# Fitting a nanobody to a bacterial DUF3820 family protein

The site on this bacterial DUF3820 family protein is chemically mixed. It is mostly helical, with leucines and aromatic rings lying among acidic, basic and amide side chains. A binder has to cover the greasy parts while giving each polar group either a partner or access to water.

Target sequence: MDTSVQLFDPQKLLDLAEARMPFGKYQGRLLIDLPEPYVVWFGQQGFPKGKLGDQLRTIYEIKANGLEYLFDPLR

Starting nanobody (VHH): QVQLVESGGGVVQPGRSLRLSCAASGFTGGIIPMGWYRQAPGKQRELVASIWSKTGLANYADSVKGRFTISRDNSKNTMYLQMNSLKPEDTAVYYCATASKRSSGGGLDDHWGQGTQVTVSS

Predicted complex (target, then binder):
Amino acid sequence: MDTSVQLFDPQKLLDLAEARMPFGKYQGRLLIDLPEPYVVWFGQQGFPKGKLGDQLRTIYEIKANGLEYLFDPLR
Amino acid sequence: QVQLVESGGGVVQPGRSLRLSCAASGFTGGIIPMGWYRQAPGKQRELVASIWSKTGLANYADSVKGRFTISRDNSKNTMYLQMNSLKPEDTAVYYCATASKRSSGGGLDDHWGQGTQVTVSS
Repeated sequence: MDTSVQLFDPQKLLDLAEARMPFGKYQGRLLIDLPEPYVVWFGQQGFPKGKLGDQLRTIYEIKANGLEYLFDPLR
Repeated sequence: QVQLVESGGGVVQPGRSLRLSCAASGFTGGIIPMGWYRQAPGKQRELVASIWSKTGLANYADSVKGRFTISRDNSKNTMYLQMNSLKPEDTAVYYCATASKRSSGGGLDDHWGQGTQVTVSS
């Protein structure tokens, strides 16, 4: 197991793997499957407050650091 | 060579505050996440707080939300944990930890400090 994943809340990571975009151009798509330019655009406009915004910020960090492979065994 | 050095631990009375520091050295590239773990005697090590490098997004264990604040100063490669309203249950060895990207293989390498003792006692 990659122990670096433990710097994140494991339940939040599992929840993130199942979370879907609730509105907009990609409504219904898994957050991890959102195109990186779309996630970057949110960062430029300001991420939403609350759980969705925290999840989108996490997705941004994952994509910017090349860490999407962490989700391969989850789907 | 990457090193993490914790400081700021000590013995304090309940309700008081401490600020932990974690100084990182030897990094040639960016640090991705940093965080604090703690381990009390006879208990499993638990994540206390973590912070991402690009957005500054922080995550906290439920037991410390509202009392602890994690922050980082990228210009000094230093992470801080401000611990307010300390309780006896916060007594533990506190470890800073980070991940850095491997040069090959696409994975992460973990780095840990030696730990600093925090004791909250009447």

Structures and outcomes alike were computed, not measured, with each change judged by how its predicted interface scored. Residues are numbered sequentially along each chain, without an antibody numbering scheme. In each trial a script made swaps in the parent, the best design up to that point, within the binding loops CDR1, CDR2 and CDR3.

## 1. S50→P/S53→T/L108→I/D110→F

Two swaps fell in the binder's CDR2 and two in CDR3. The starting design could not be placed reliably on the target, so the old residues had no assignable contacts. The variant scored below the parent. Its placement was also uncertain, leaving no structural explanation.

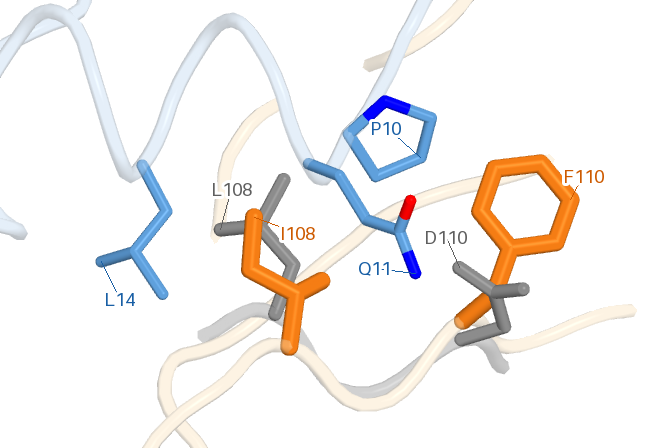
Binder swaps L108→I/D110→F with target P10, Q11 and L14, the old binder laid onto the new pose; old side chains are gray, new ones orange and target residues blue. Each close-up shows one of several predicted models, with close polar atoms joined by dashes; the text counts only contacts that most of the models share.

## 2. S53→G

Binder S53 in CDR2, with no known partner, lost its side chain. This design was predicted to bind more weakly than the parent and still lacked a dependable pose. Glycine may have loosened the loop, but there were no contacts to test that idea against.

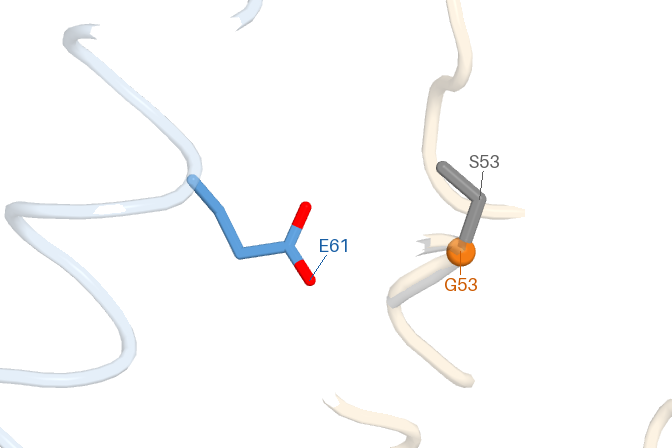
The binder's S53→G swap, shown with target E61.

## 3. G30→S/P33→A/K54→L/G106→R

These swaps spanned all three loops, again at residues whose contacts were unknown. The variant was superior by the score and became the parent, with all four swaps carried forward.

The binder now took a definite position. Its L54 lay against target E61 and made a backbone hydrogen bond to it. Binder R106 rested on target Y69, A33 grazed target L7 and F8, and S30 found no steady partner. Removing proline may have freed CDR1 to change shape, and arginine can lie favorably across an aromatic ring, but the gain belonged to the set as a whole.

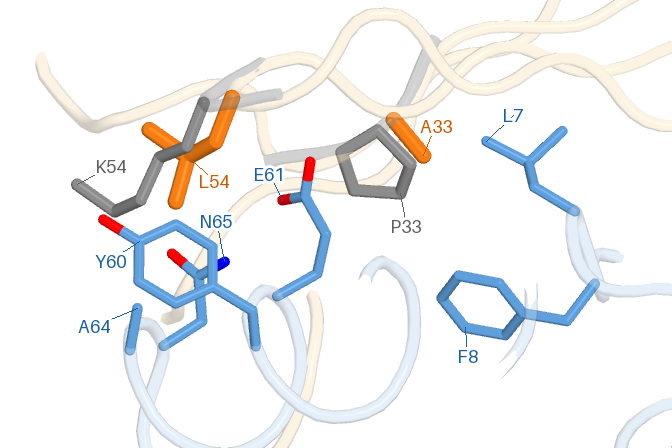
Binder swaps K54→L/P33→A with target L7, F8, Y60, E61, A64 and N65.

## 4. A33→V/T55→V/N59→G/R106→E

In the parent, binder T55 in CDR2 sat against target R57, Y60 and E61, hydrogen bonding to E61 through both backbone and side chain. Binder N59 hydrogen bonded to target K12, A33 brushed target L7 and F8, and R106 lay on target Y69.

Predicted binding was far weaker, and no reliable pose remained. Valine has roughly threonine's shape but no hydroxyl to offer a carboxylate, which made T55→V a plausible cause. Losing the N59 amide or reversing the charge at 106 could also have contributed.

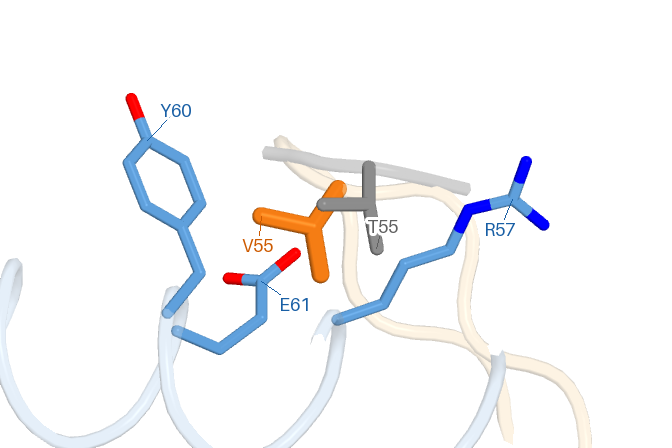
Binder T55→V with target R57, Y60 and E61, the variant laid onto the earlier design's pose.

## 5. G29→S/I32→V/S53→I/D110→V

Binder I32 in CDR1 contacted target N65 and L67, and S53 just reached target E61. Binder G29 and D110 had no consistent contacts. The variant scored about level with the parent, which was kept.

The shorter V32 retained target N65 but not L67, while V110 settled against target T3 and S4. Binder I53 only skimmed target E61, and S29 stayed unengaged. Small gains and losses may have cancelled out.

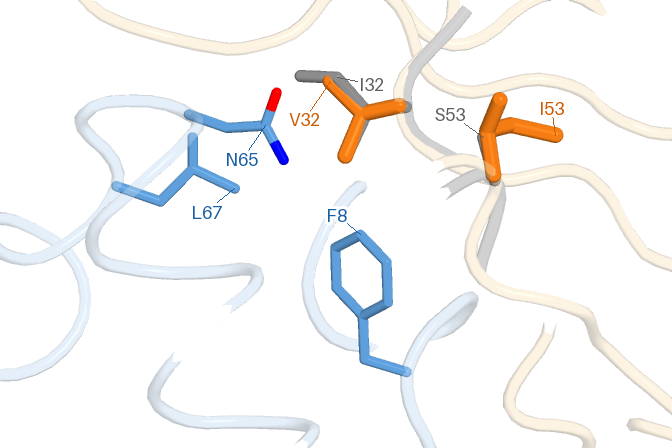
Binder swaps I32→V/S53→I, drawn with target F8, N65 and L67.

## 6. L54→P/T55→Y/N59→H/A97→R

Binder L54 and T55 both held target E61, N59 bonded to target K12, and A97 in CDR3 lightly touched target L7. The result scored far below the parent and could not be confidently placed.

Proline lacks a backbone NH, and tyrosine puts its hydroxyl much farther out than threonine does, so either could have disrupted the bonds to target E61. A large, charged arginine beside target L7 was another possible liability.

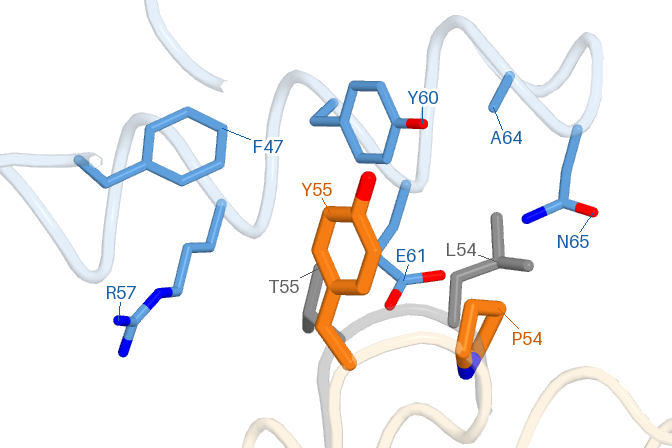
Binder T55→Y/L54→P with target residues including R57, Y60 and E61, the variant laid onto the earlier design's pose.

## 7. L108→R

Binder L108 in CDR3 made a nonpolar contact with target L67. With arginine there, predicted binding was essentially unchanged, and the parent kept its leucine.

R108 hydrogen bonded to target Y69 and to the backbone of target V5. However, the L67 contact disappeared, and binder R106 no longer lay on Y69. The new polar bonds apparently did no more than repay the lost packing.

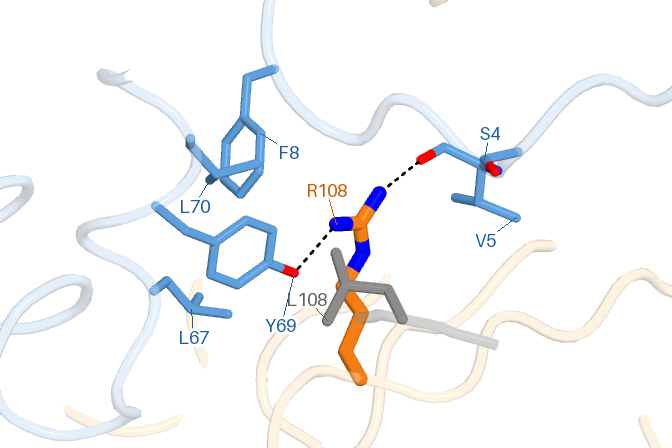
Binder L108→R with target S4, V5, F8, L67, Y69 and L70.

## 8. L54→V/D110→E

Binder L54 touched target E61 and bonded to it through the backbone, whereas D110 had no steady partner. This pair was inferior to the parent by the score, and the pose became uncertain.

Valine may have been too short to fill leucine's place, or the longer acid at 110 may have carried its charge somewhere unfavorable. Without a trustworthy structure, the two could not be separated.

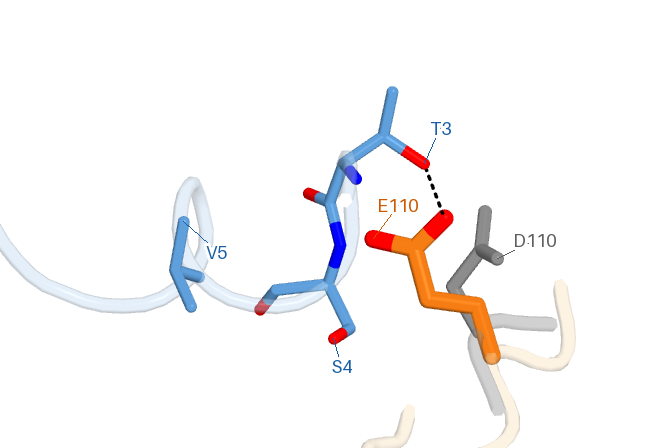
The binder's D110→E swap with target T3, S4 and V5.

## 9. S53→Y

Binder S53, in marginal contact with target E61, was exchanged for a large aromatic residue. The score hardly moved, and the swap was not kept.

Y53 made no more of target E61 than serine had, suggesting that the extra bulk lay outside the interface. A close approach of like charges, between binder framework K65 and target K12, disappeared without evident benefit.

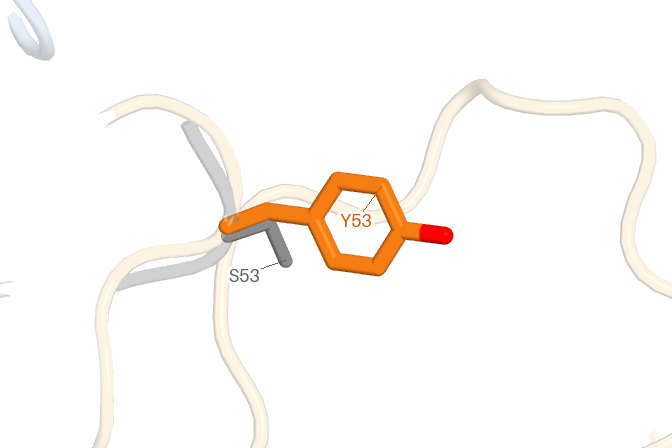
Binder S53→Y, with no target residue near enough to be drawn.

## 10. G56→D/T98→S

Binder G56 in CDR2 grazed target E61, and T98 in CDR3 grazed target L7. The variant was predicted to bind about as tightly as the parent, which stayed in place.

D56 and S98 made the same faint contacts. An added acid near target E61 might have been repelled, but position 56 was probably too peripheral for that to matter much.

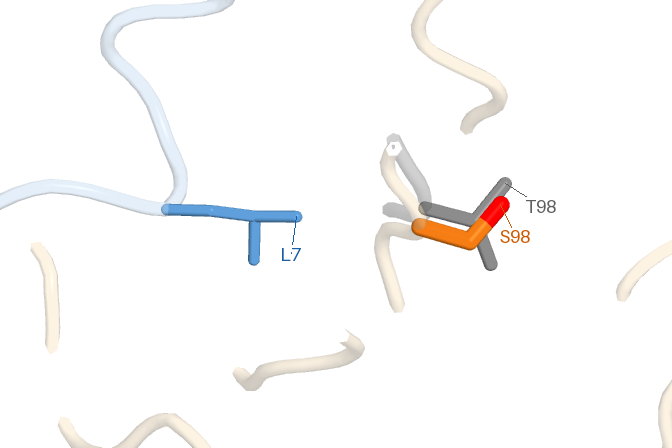
Binder T98→S, shown with target L7.

## 11. S53→G/A99→Y

Binder S53 lay at the fringe of target E61, while A99 in CDR3 sat against target L7. The pair scored above the parent, and both swaps were carried forward.

Y99 still contacted target L7, and G53 remained marginal to target E61. Elsewhere, binder L47 lost its contact with target L7, and binder S50 lost a hydrogen bond to that residue's backbone. The tyrosine ring may have covered the leucine better than a methyl group could, with the interface shifting around it. S53→G alone had scored lower in the starting design, but that was a different background, so neither swap could take sole credit.

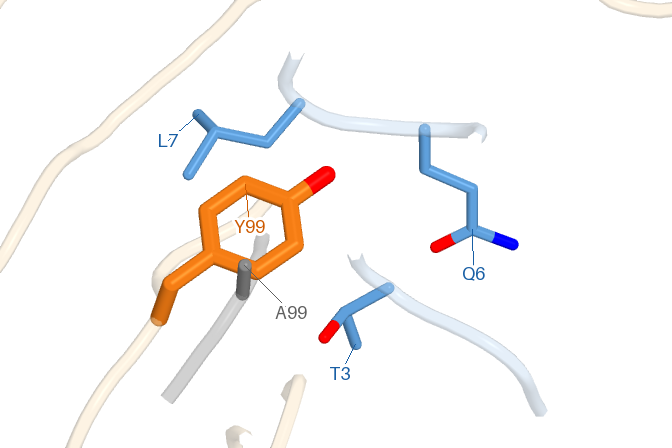
Binder A99→Y with target T3, Q6 and L7.

## 12. L54→K

This swap restored the original lysine. In the current parent, binder L54 lay against target Y60 and E61 and kept its backbone bond to E61. The reversion was predicted to bind more weakly and was dropped.

K54 preserved those contacts and even reached target A64, so the contacts alone did not explain the decline. A likely reason was the cost of partly shielding a charged group from water where a nonpolar side chain had fitted.

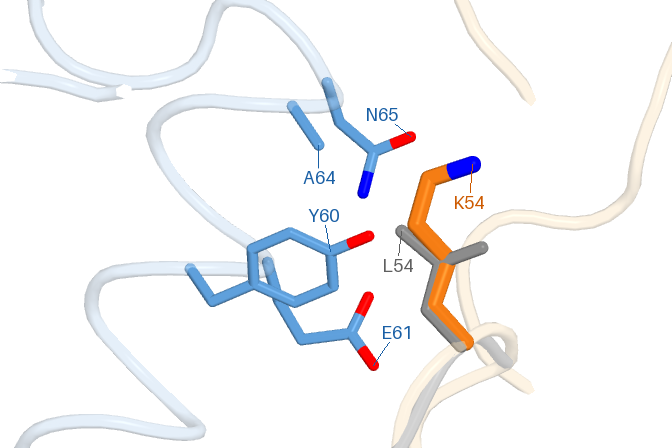
Binder L54→K with target Y60, E61, A64 and N65.

## 13. G53→A/T55→V/Y99→F/R106→S

Binder G53 skimmed target E61, and T55 bonded to E61 while also touching target R57 and Y60. Binder Y99 covered target L7, and R106 lay on target Y69 with a salt bridge to target D72.

By the score the variant was far inferior, and it had no dependable placement. T55→V had now appeared in two large declines, consistent with a need for its hydroxyl. Both trials had also removed R106, however, so the cause remained unresolved.

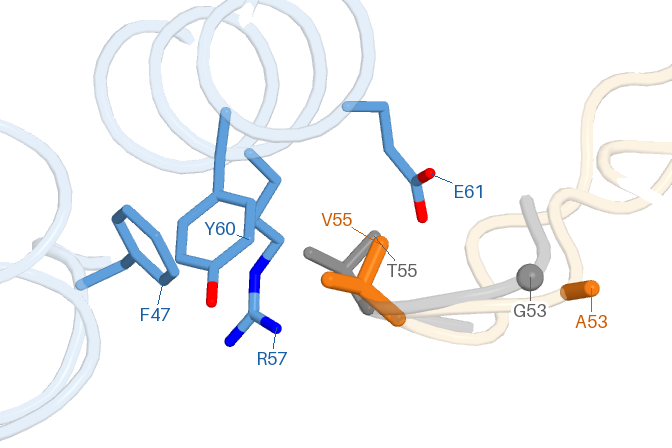
Binder swaps T55→V/G53→A with target F47, R57, Y60 and E61.

## 14. L57→K/L108→S

Two binder leucines became polar: L57 in CDR2, which rested against target D54 and R57, and L108, which met target L67. The design scored far below the parent and lost its defined pose.

Lysine might have been repelled by target R57, despite the nearby acid, and serine offered little surface to target L67. Arginine had been tolerated at 108, but it could reach replacement partners that serine probably could not.

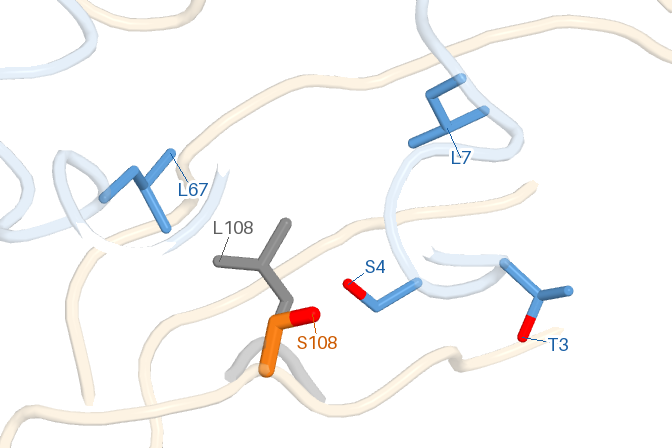
Binder L108→S with target T3, S4, L7 and L67.

## 15. L54→I/D110→S

Binder L54 contacted target Y60 and E61, and in this parent D110 touched target T3. Predicted binding stayed about the same, and the parent was retained.

I54 reproduced leucine's contacts, including the backbone bond, while S110 only brushed target T3. Since isoleucine branches near the backbone just as valine does, such branching alone was unlikely to explain trial 8.

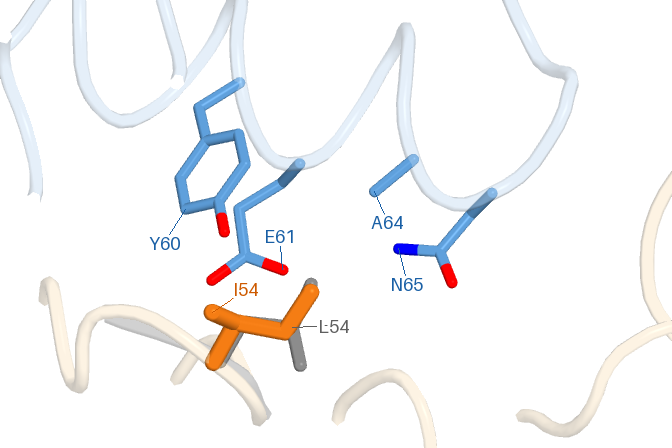
Binder L54→I with target Y60, E61, A64 and N65.

## 16. I32→V

Binder I32, which in this parent rested on target N65, was shortened by one carbon. The variant was predicted to bind far more tightly and became the parent.

V32 kept the same contact, and the differences appeared elsewhere. Binder Y60 gained a backbone hydrogen bond to target K12, binder L108 gained one to target S4, and binder D110 hydrogen bonded to target Q6. The salt bridge from binder R106 to target D72 was lost. The smaller side chain may have let the whole binder settle differently. The same swap had brought no net gain in trial 5, where the companion swaps or the earlier parent may have masked its effect.

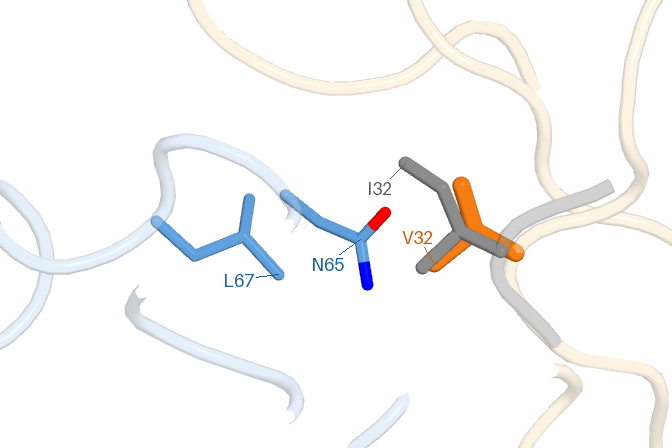
Binder I32→V with target N65 and L67.

## The resulting design

The best design came from trial 16 and carried G30→S/I32→V/P33→A/S53→G/K54→L/A99→Y/G106→R. It scored far above the start, though its predicted interface was only moderately confident.

Final sequence: QVQLVESGGGVVQPGRSLRLSCAASGFTGSIVAMGWYRQAPGKQRELVASIWGLTGLANYADSVKGRFTISRDNSKNTMYLQMNSLKPEDTAVYYCATYSKRSSGRGLDDHWGQGTQVTVSS

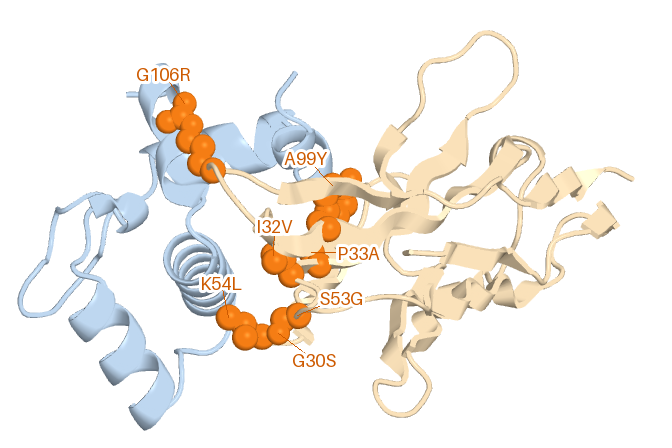
The whole final complex, with the target pale blue, the binder pale orange and side chains that differ from the start as orange spheres.

## What the predictions favored

In CDR2, the predictions favored hydrogen bonds to target E61 flanked by nonpolar packing. That meant leucine or isoleucine at binder 54, threonine at 55 and leucine at 57, although the last two were changed only alongside other swaps. Binder W52, never varied, spanned target L7, F8, T58, E61 and L67.

Near the target's N terminus, the favored design placed a small A33 and an aromatic Y99 against target L7, while binder Y37, R45 and D110 hydrogen bonded to target Q6. Binder L108 linked target T3 and S4 with L67, and R106 lay on target Y69. Against target N65, the compact valine at binder 32 was strongly preferred to isoleucine in the final background.

The predictions disfavored lysine at binder 54, as well as combinations that replaced T55 or made both L57 and L108 polar. Extra bulk at 53 brought no gain, and additional contacts were not enough by themselves to make predicted binding tighter.